The target is a DUF960 domain-containing protein from Bacillales: MFEPNKLFYMTRAIAEELPVEHQQFIVQYILKHHQQLTDYLQIFEFYIEDDQQWFIQRQEEPERETTIFVELTTARPIERKVWIMDQVDHVMMLFPEDY

The starting binder is an antibody Fv, numbered sequentially along each chain: VH: QVQLQQSGPRLVRPSQTLSLTCAISGDSVTSDAVSWNWIRQSPSRGLEWLGYTAYFDRWYNDYAVSVKSRITVNPDTSRNQFTLQLNSVTPEDTALYYCARLDNNPSFGYWGQGTLVTVSS VL: QSALTQPASVSGSPGQSITISCTGTSSDVGGYYYVSWYQQHPDKAPKVLLYYNDKRASGVSSRFSGSKSGNTASLTISGLQAEDQADYHCSSNIWFTNTVFGGGTKLTVL

In silico complex, binder last:
């Protein structure tokens, strides 16, 4: 699941509204941890604490979550939920409201 | 300091196999978060990505649809290199062939010197 | 796999600014991914100028800048110099797959 050789797509909303730096943190996380991802839906919840960027990465089956500090260089911190879905022949990055 | 050095024949006959080698120095073919690619260039088609090999937890490959039935890209960890095999070539495969590393940013930051391959009788 | 459309040629005079466009033709989902720009002088391999749409590679002059809006990325060269005469290529990818190149643009410095 989430194999590195799958085609990767994003919604227009992601391309236009999510900063490239935040997109890249998600992509690198998936590439690094793909062997441990066991649910077709991965959830990234970006939040701000003490003016710093964090995200909670989680899946529902089995339920797991990990909190990651995001060291930004150019983008400003945001609060936004992002989904990554393995749809068998490709992987899709989208906002929940795009579904 | 990463350098890619290409080798292979410059003339290949139609229906034969084109084979090229890219030797890596200053990095490892098993390096994390990069991929090892072949790209060719012709006046009619410009730059054309052909395929890659990459090591994560195992070896992964992908190839351009236009050549997918004829191409293989293989790593060689003992020699720290990777190869291109393109079967059943025609004159339309005449091009300048490059090997390149795709960095995780992602861009092709390192290129071989290029090998002009002519396919003709 | 989709091609990126670039103008075949552009020209400018020393000291002027020029812009090269790179437009996607199939952006079903959110447009093109991360755009990179390459400079290629005759008989040489391409050299990366920009990645992540607008971020300069190490050692690249600040005269080179990039932007992306919708399905169109742009490379702008300010203070044009004779040595900028070259071919320019855009590419797009986000993952190790989906790699596509533009057709290339020949820049002539008059």
């Amino acid at each position: 699941m989430f194999e590195p050789n799958k085609l990767f797509y994003m919604t227009r909303a992601i391309a236009e509204e999510l900063p490239v730096e935040h997109q890249q943190f998600i992509v690198q996380y998936i590439l690094k941890h793909h062997q441990q991802l066991t649910d077709y839906l991965q959830i990234f919840e970006f939040y701000i604490e003490d003016d710093q960027q964090w995200f909670i990465q989680r899946q529902e089956e089995p339920e797991r979550e990990t909190t990651i500090f995001v060291e930004l260089t150019t983008a400003r911190p945001i609060e936004r939920k992002v989904w990554i879905m393995d749809q068998v022949d490709h992987v899709m990055m989208l906002f929940p409201e795009d579904y | 300091q990463v350098q890619l050095q290409q080798s292979g024949p410059r003339l290949v006959r139609p229906s034969q196999t084109l084979s090229l080698t890219c030797a890596i120095s200053g990095d490892s073919v098993t390096s994390d978060a990069v991929s090892w690619n072949w790209i060719r260039q012709s006046p009619s088609r410009g730059l054309e990505w052909l395929g890659y090999t990459a090591y994560f937890d195992r070896w992964y490959n992908d190839y351009a649809v236009s050549v997918k039935s004829r191409i293989t890209v293989n790593p060689d960890t003992s020699r720290n290199q990777f190869t291109l095999q393109l079967n059943s070539v025609t004159p339309e495969d005449t091009a300048l062939y490059y090997c390149a590393r795709l960095d995780n940013n992602p861009s092709f930051g390192y290129w071989g010197q290029g090998t002009l391959v002519t396919v003709s009788s | 796999q989709s091609a990126l459309t670039q103008p075949a040629s552009v020209s400018g005079s020393p000291g002027q600014s020029i812009t090269i466009s790179c437009t996607g033709t199939s952006s079903d989902v959110g447009g093109y991914y991360y755009v990179s720009w390459y400079q290629q002088h005759p008989d040489k391999a391409p050299k990366v100028l920009l990645y992540y749409n607008d971020k300069r590679a190490s050692g690249v002059s600040s005269r080179f800048s990039g932007s992306k809006s919708g399905n169109t990325a742009s490379l702008t060269i300010s203070g044009l110099q004779a040595e900028d005469q070259a071919d320019y290529h855009c590419s797009s990818n986000i993952w190790f797959t989906n790699t596509v190149f533009g057709g290339g643009t020949k820049l002539t410095v008059l």

The site spans the target's N-terminal loop and strand, from Glu3 to Thr11, and a helical face that includes Gln24, Val27, Gln28, Leu31, Lys32 and Gln35. Initially, the light chain covers the strand around target Phe8, while CDR-H2 reaches target Pro4 and Gln35. All structures and effects are computed, so prediction rather than experiment decides each outcome.

## Design 1

Light-chain Gly30Thr/Phe96Arg is disfavored by the calculation. Gly30 originally shares a backbone hydrogen bond with target Met10, and Phe96 grazes target Pro4. The variant cannot be placed reliably, so its contacts offer no explanation.

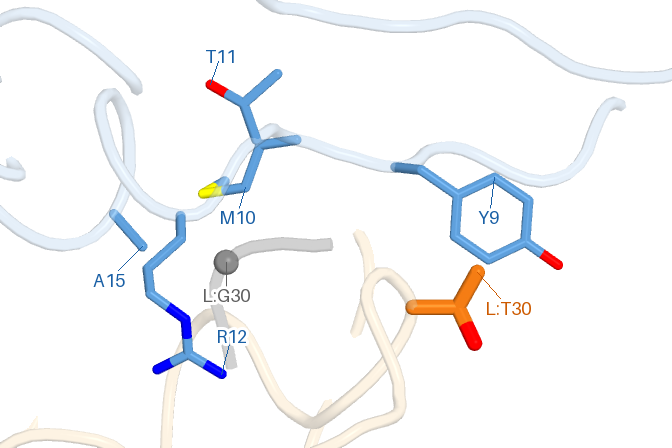
Light-chain Gly30Thr, overlaid on the earlier pose near target Tyr9 to Arg12, with the old residue gray, the new orange and the target blue. In every panel, a dashed line is a polar contact in that particular model; the description keeps to bonds found in a majority of the models.

## Design 2

For heavy-chain Asp57Thr with light-chain Tyr33Met, the predicted effect is negative. Thr57 keeps a hydrogen bond to target Gln35 but loses the one to His34, and Met33 gives up tyrosine's packing against target Tyr9. Either loss could matter.

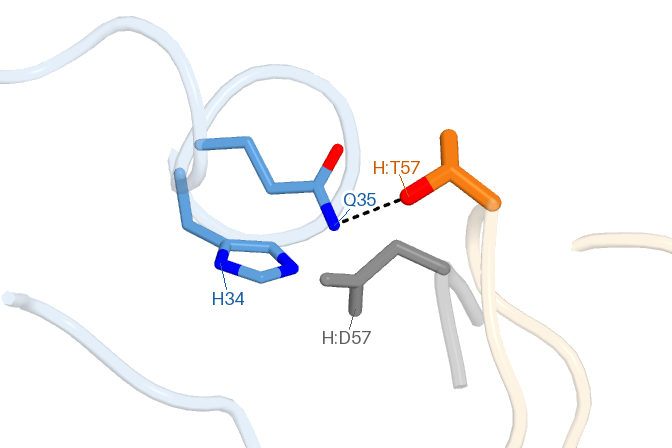
Heavy-chain Asp57Thr beside target His34 and Gln35.

## Design 3

Heavy-chain Ala33Leu/Asn104Leu is expected to be a stronger binder and is carried forward. Ala33 has no stable contact, whereas Leu33 lies against target Gln28, Leu31 and Lys32. Position 104 trades a backbone hydrogen bond to target Gln24 for packing against Gln28 and Leu31. Together, the leucines probably bury more of the helix's nonpolar surface.

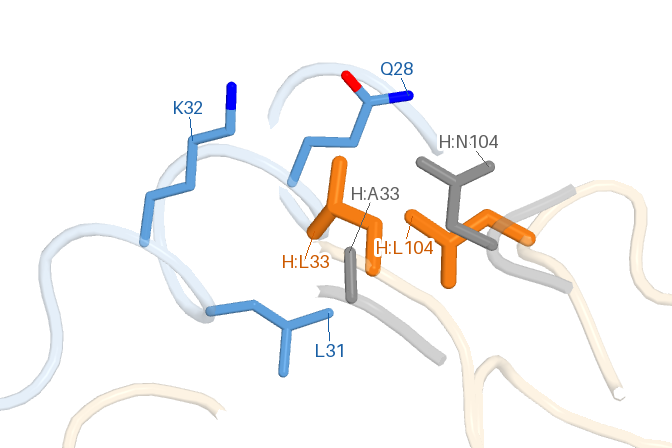
Heavy-chain Ala33Leu/Asn104Leu with target Gln28, Leu31 and Lys32.

## Design 4

Light-chain Trp95Arg is predicted to be strongly deleterious. Tryptophan rests on target Phe8 and Val27, while arginine only brushes target Lys6. A flexible, charged side chain appears to be a poor cover for this hydrophobic patch.

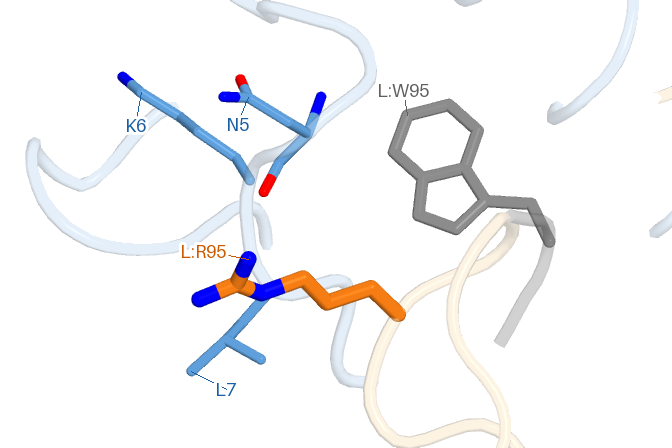
Light-chain Trp95Arg near target Asn5, Lys6 and Leu7, with the earlier binder overlaid on the new pose.

## Design 5

The calculation favors heavy-chain Arg58Asp, which joins the best design so far. Arg58 has no lasting contact, Asp58 scarcely reaches target Gln35, and neighboring heavy-chain Asp57 loses its hydrogen bonds to the target. The contacts do not explain the gain, though less positive charge near target Lys32 might help.

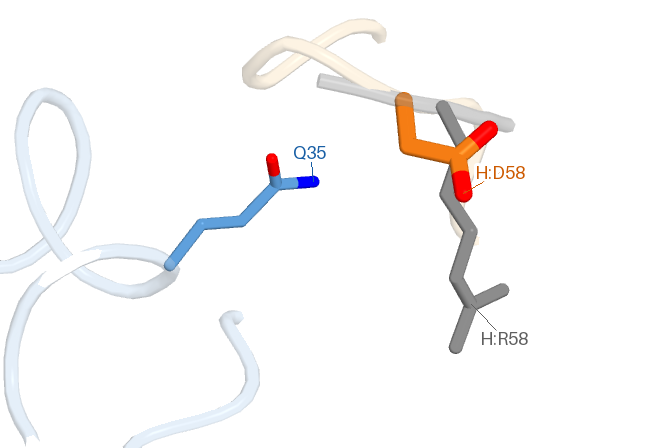
Heavy-chain Arg58Asp beside target Gln35.

## Design 6

Heavy-chain Tyr52Lys/Phe56Trp is expected to bind more weakly. Lys52 loses tyrosine's marginal contact with target Pro4 and Asn5. Trp56 still meets target Pro4 and Leu31 but lacks the backbone hydrogen bond to His34, so the larger ring brings no evident benefit.

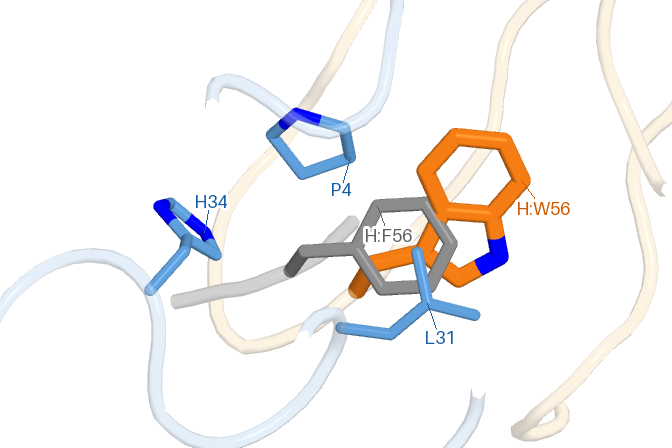
Heavy-chain Phe56Trp with target Pro4, Leu31 and His34.

## Design 7

Heavy-chain Leu104Gln has a negative predicted effect. Packing against target Gln24 and Gln28 gives way to a backbone hydrogen bond to Gln24. This lone replacement suggests that nonpolar packing is worth more here, even against polar residues.

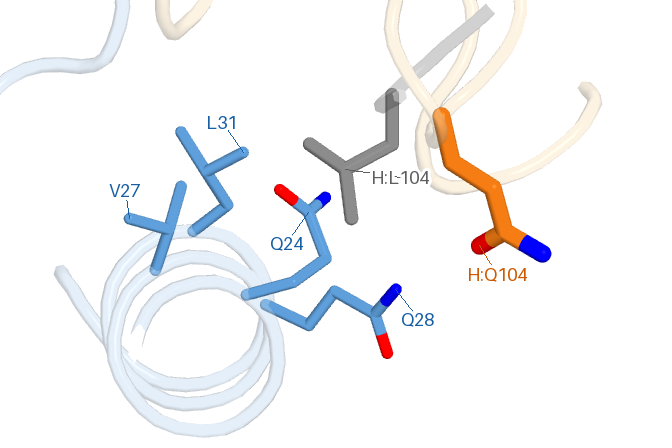
Heavy-chain Leu104Gln with target Gln24, Val27, Gln28 and Leu31.

## Design 8

Heavy-chain Tyr52Met with light-chain Tyr32Glu is disfavored by the calculation. Unlike the tyrosine it replaces, Glu32 engages the target, through a salt bridge to Arg12, a backbone hydrogen bond with Met10 and packing against Arg12 and Ala15. Met52 loses faint contact with target Pro4 and Asn5. The contacts alone do not account for the decline.

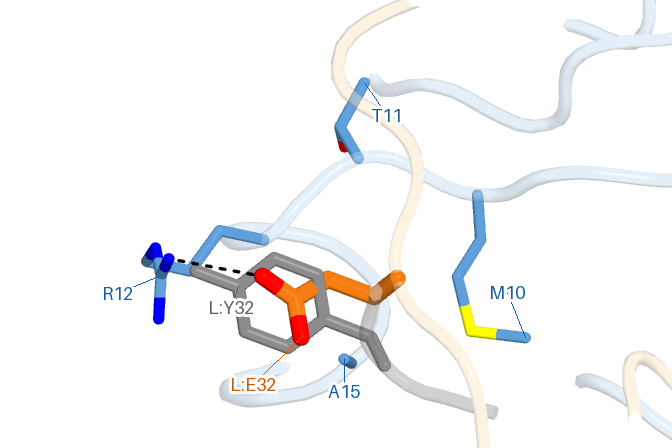
Light-chain Tyr32Glu with target Met10, Thr11, Arg12 and Ala15.

## Design 9

Heavy-chain Phe56Tyr/Leu104Asn is expected to be a much weaker binder. Tyr56 preserves phenylalanine's contacts, while Asn104 exchanges packing against target Gln24 and Gln28 for a backbone hydrogen bond. The resemblance to Design 7 points to position 104, although Tyr56 may contribute.

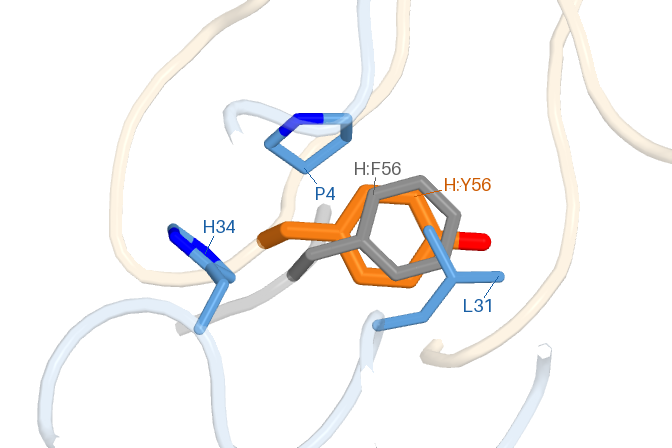
Heavy-chain Phe56Tyr with target Pro4, Leu31 and His34.

## Design 10

Light-chain Val29Ile/Phe96Trp is predicted to be beneficial, and both replacements are kept. Phe96 contacts target Leu31, whereas Trp96 spans target Pro4, Phe8, Val27 and Leu31 and hydrogen-bonds to the Pro4 backbone. The indole, larger and bearing an NH donor, plausibly bridges loop and helix. Neither residue at position 29 makes stable contact, but an indirect role remains possible.

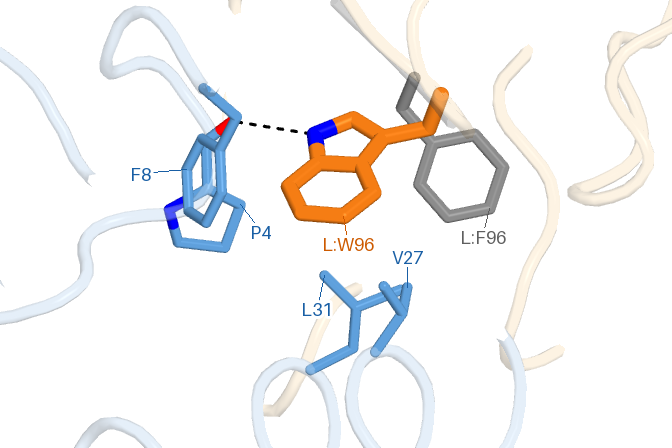
Light-chain Phe96Trp with target Pro4, Phe8, Val27 and Leu31.

## Design 11

The predicted effect of heavy-chain Phe56Trp with light-chain Tyr32Asp is strongly negative. In the best design so far, Tyr32 now lies across target Met10, Thr11, Arg12 and Ala15; the short aspartate reaches only Met10. Trp56 retains the earlier contacts, making the lost tyrosine the likelier cause.

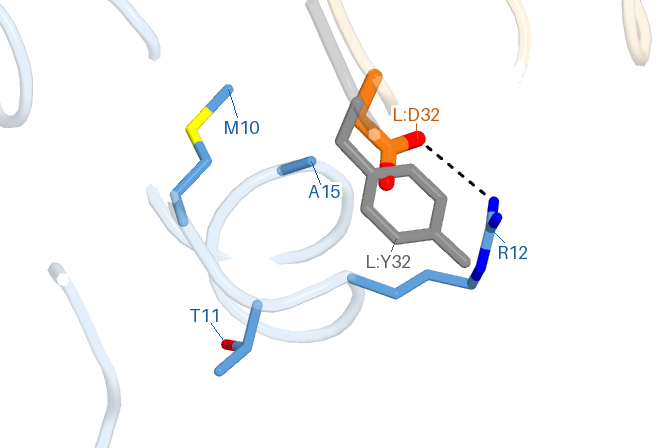
Light-chain Tyr32Asp with target Met10, Thr11, Arg12 and Ala15.

## Design 12

The calculation heavily disfavors heavy-chain Tyr52Glu/Asp58Leu. Tyr52 by now hydrogen-bonds to the backbone of target Pro4, a link that glutamate loses. Leu58 meets target Gln35 more fully than aspartate does, but heavy-chain Asp57 and Asn61 lose backbone hydrogen bonds, suggesting that CDR-H2 sits less well.

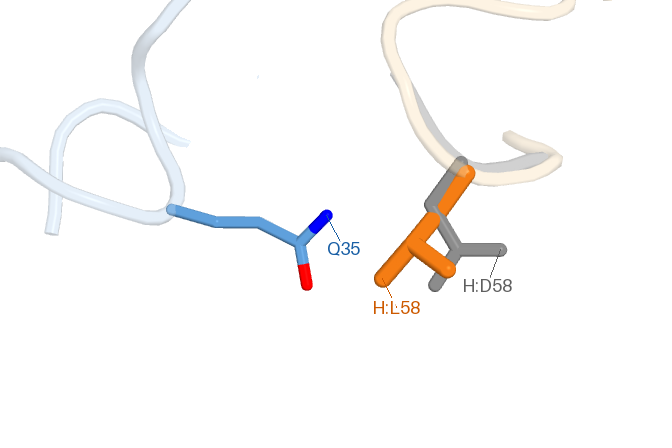
Heavy-chain Asp58Leu beside target Gln35.

## Design 13

Light-chain Ile94Val is predicted to be deleterious. Isoleucine covers target Phe8, Tyr9 and Met10, while valine retains only Phe8. Nearby light-chain residues also lose contact with this stretch, so the missing methyl group may support the wider fit.

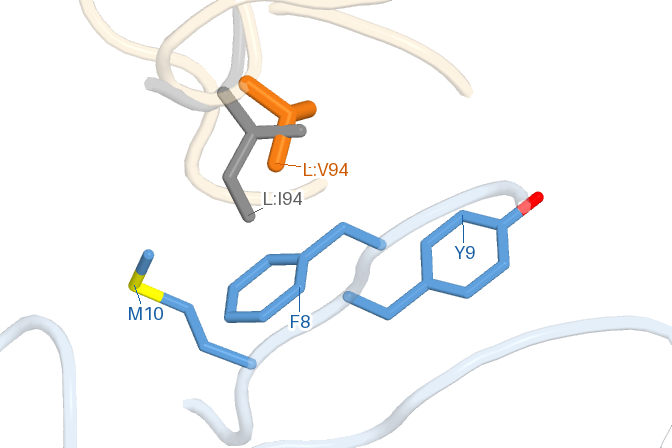
Light-chain Ile94Val with target Phe8, Tyr9 and Met10.

## Design 14

With heavy-chain Asp57Tyr/Asn61Ser, much weaker binding is expected. Tyr57 leans on target Gln35 but lacks aspartate's hydrogen bonds to it and its contact with target Lys32. Ser61 loses the backbone hydrogen bond to target Asn5. Added bulk apparently fails to make up for these polar links.

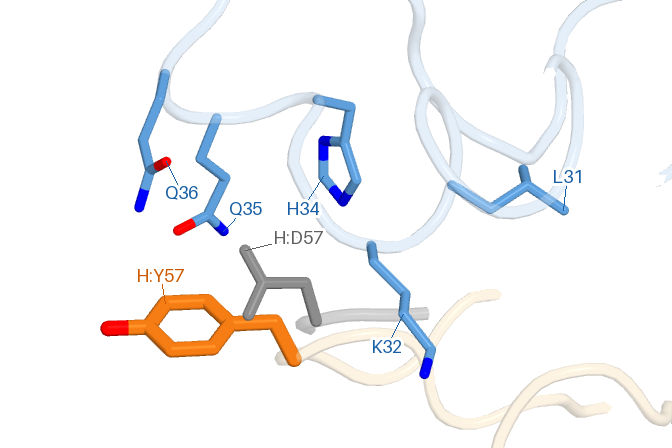
Heavy-chain Asp57Tyr near target Lys32, His34 and Gln35.

## Design 15

Heavy-chain Phe56Tyr with light-chain Asn98Met has a negative predicted effect. Tyr56 again keeps the existing contacts. Methionine cannot reproduce the hydrogen bond from Asn98 to the backbone of target Phe8, a plausible cause that this pair does not isolate.

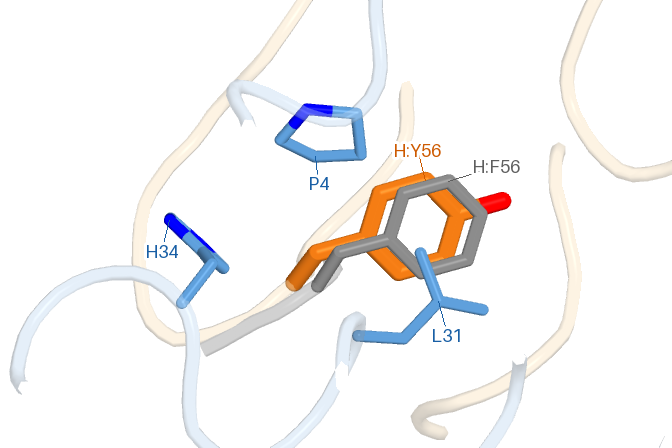
Heavy-chain Phe56Tyr beside target Pro4, Leu31 and His34.

## Design 16

Heavy-chain Leu104Asn with light-chain Tyr32Gly is predicted to be highly deleterious. Leu104 now rests on target Leu31, whereas asparagine only skims Gln24 and Gln28. Gly32 keeps just a trace of tyrosine's contact with target Met10 and Ala15. Both losses of packing probably contribute.

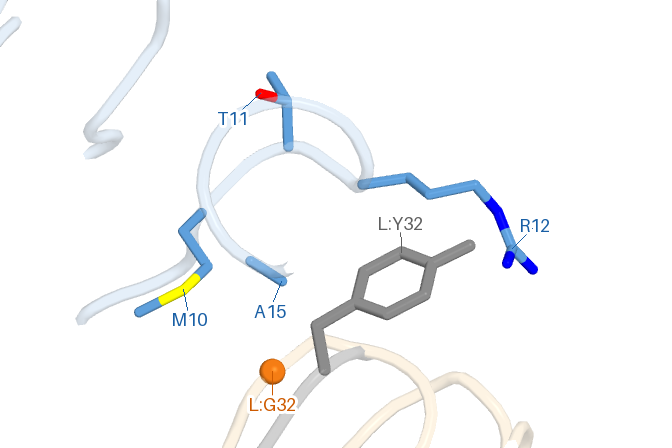
Light-chain Tyr32Gly with target Met10, Thr11, Arg12 and Ala15.

## Design 17

Heavy-chain Asp58Tyr/Leu104Thr is strongly disfavored by the calculation. Thr104 hydrogen-bonds to target Gln24 and Gln28 but leaves Leu31. Tyr58 gains packing against target Gln35, while heavy-chain Asp57 loses its hydrogen bonds there. The new contacts seem not to repay those lost.

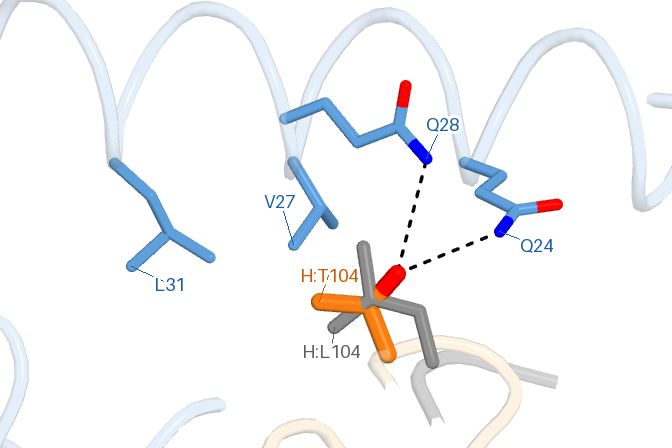
Heavy-chain Leu104Thr with target Gln24, Val27, Gln28 and Leu31.

## Final design

Design 10 is the best overall and is predicted to bind far better than the starting Fv. It carries heavy-chain Ala33Leu/Arg58Asp/Asn104Leu and light-chain Val29Ile/Phe96Trp.

Its sequence is: VH: QVQLQQSGPRLVRPSQTLSLTCAISGDSVTSDLVSWNWIRQSPSRGLEWLGYTAYFDDWYNDYAVSVKSRITVNPDTSRNQFTLQLNSVTPEDTALYYCARLDLNPSFGYWGQGTLVTVSS VL: QSALTQPASVSGSPGQSITISCTGTSSDIGGYYYVSWYQQHPDKAPKVLLYYNDKRASGVSSRFSGSKSGNTASLTISGLQAEDQADYHCSSNIWWTNTVFGGGTKLTVL

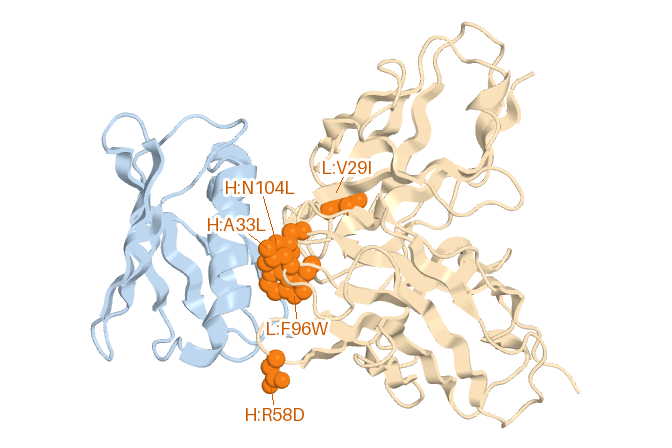
The final complex, with the target pale blue, the binder pale orange and the replaced side chains as orange spheres.

The predictions favor hydrophobic cover over target Pro4, Phe8, Val27 and Leu31. Tryptophans at light-chain 95 and 96, isoleucine at light-chain 94, leucines at heavy-chain 33 and 104, and phenylalanine at heavy-chain 56 supply it. Single replacements support Ile94, Trp95 and Leu104 directly; evidence for the others comes from pairs.

Around this core, the favored design keeps light-chain Tyr32 across target Met10 to Ala15, with hydrogen bonds from light-chain Asn98 and heavy-chain Tyr52, Asp57 and Asn61, each varied only in pairs. Aspartate is preferred to arginine at heavy-chain 58. The predictions argue against arginine in the hydrophobic core, polar residues at heavy-chain 104, smaller side chains at light-chain 32 and 94, and trading the surrounding hydrogen bonds for bulk.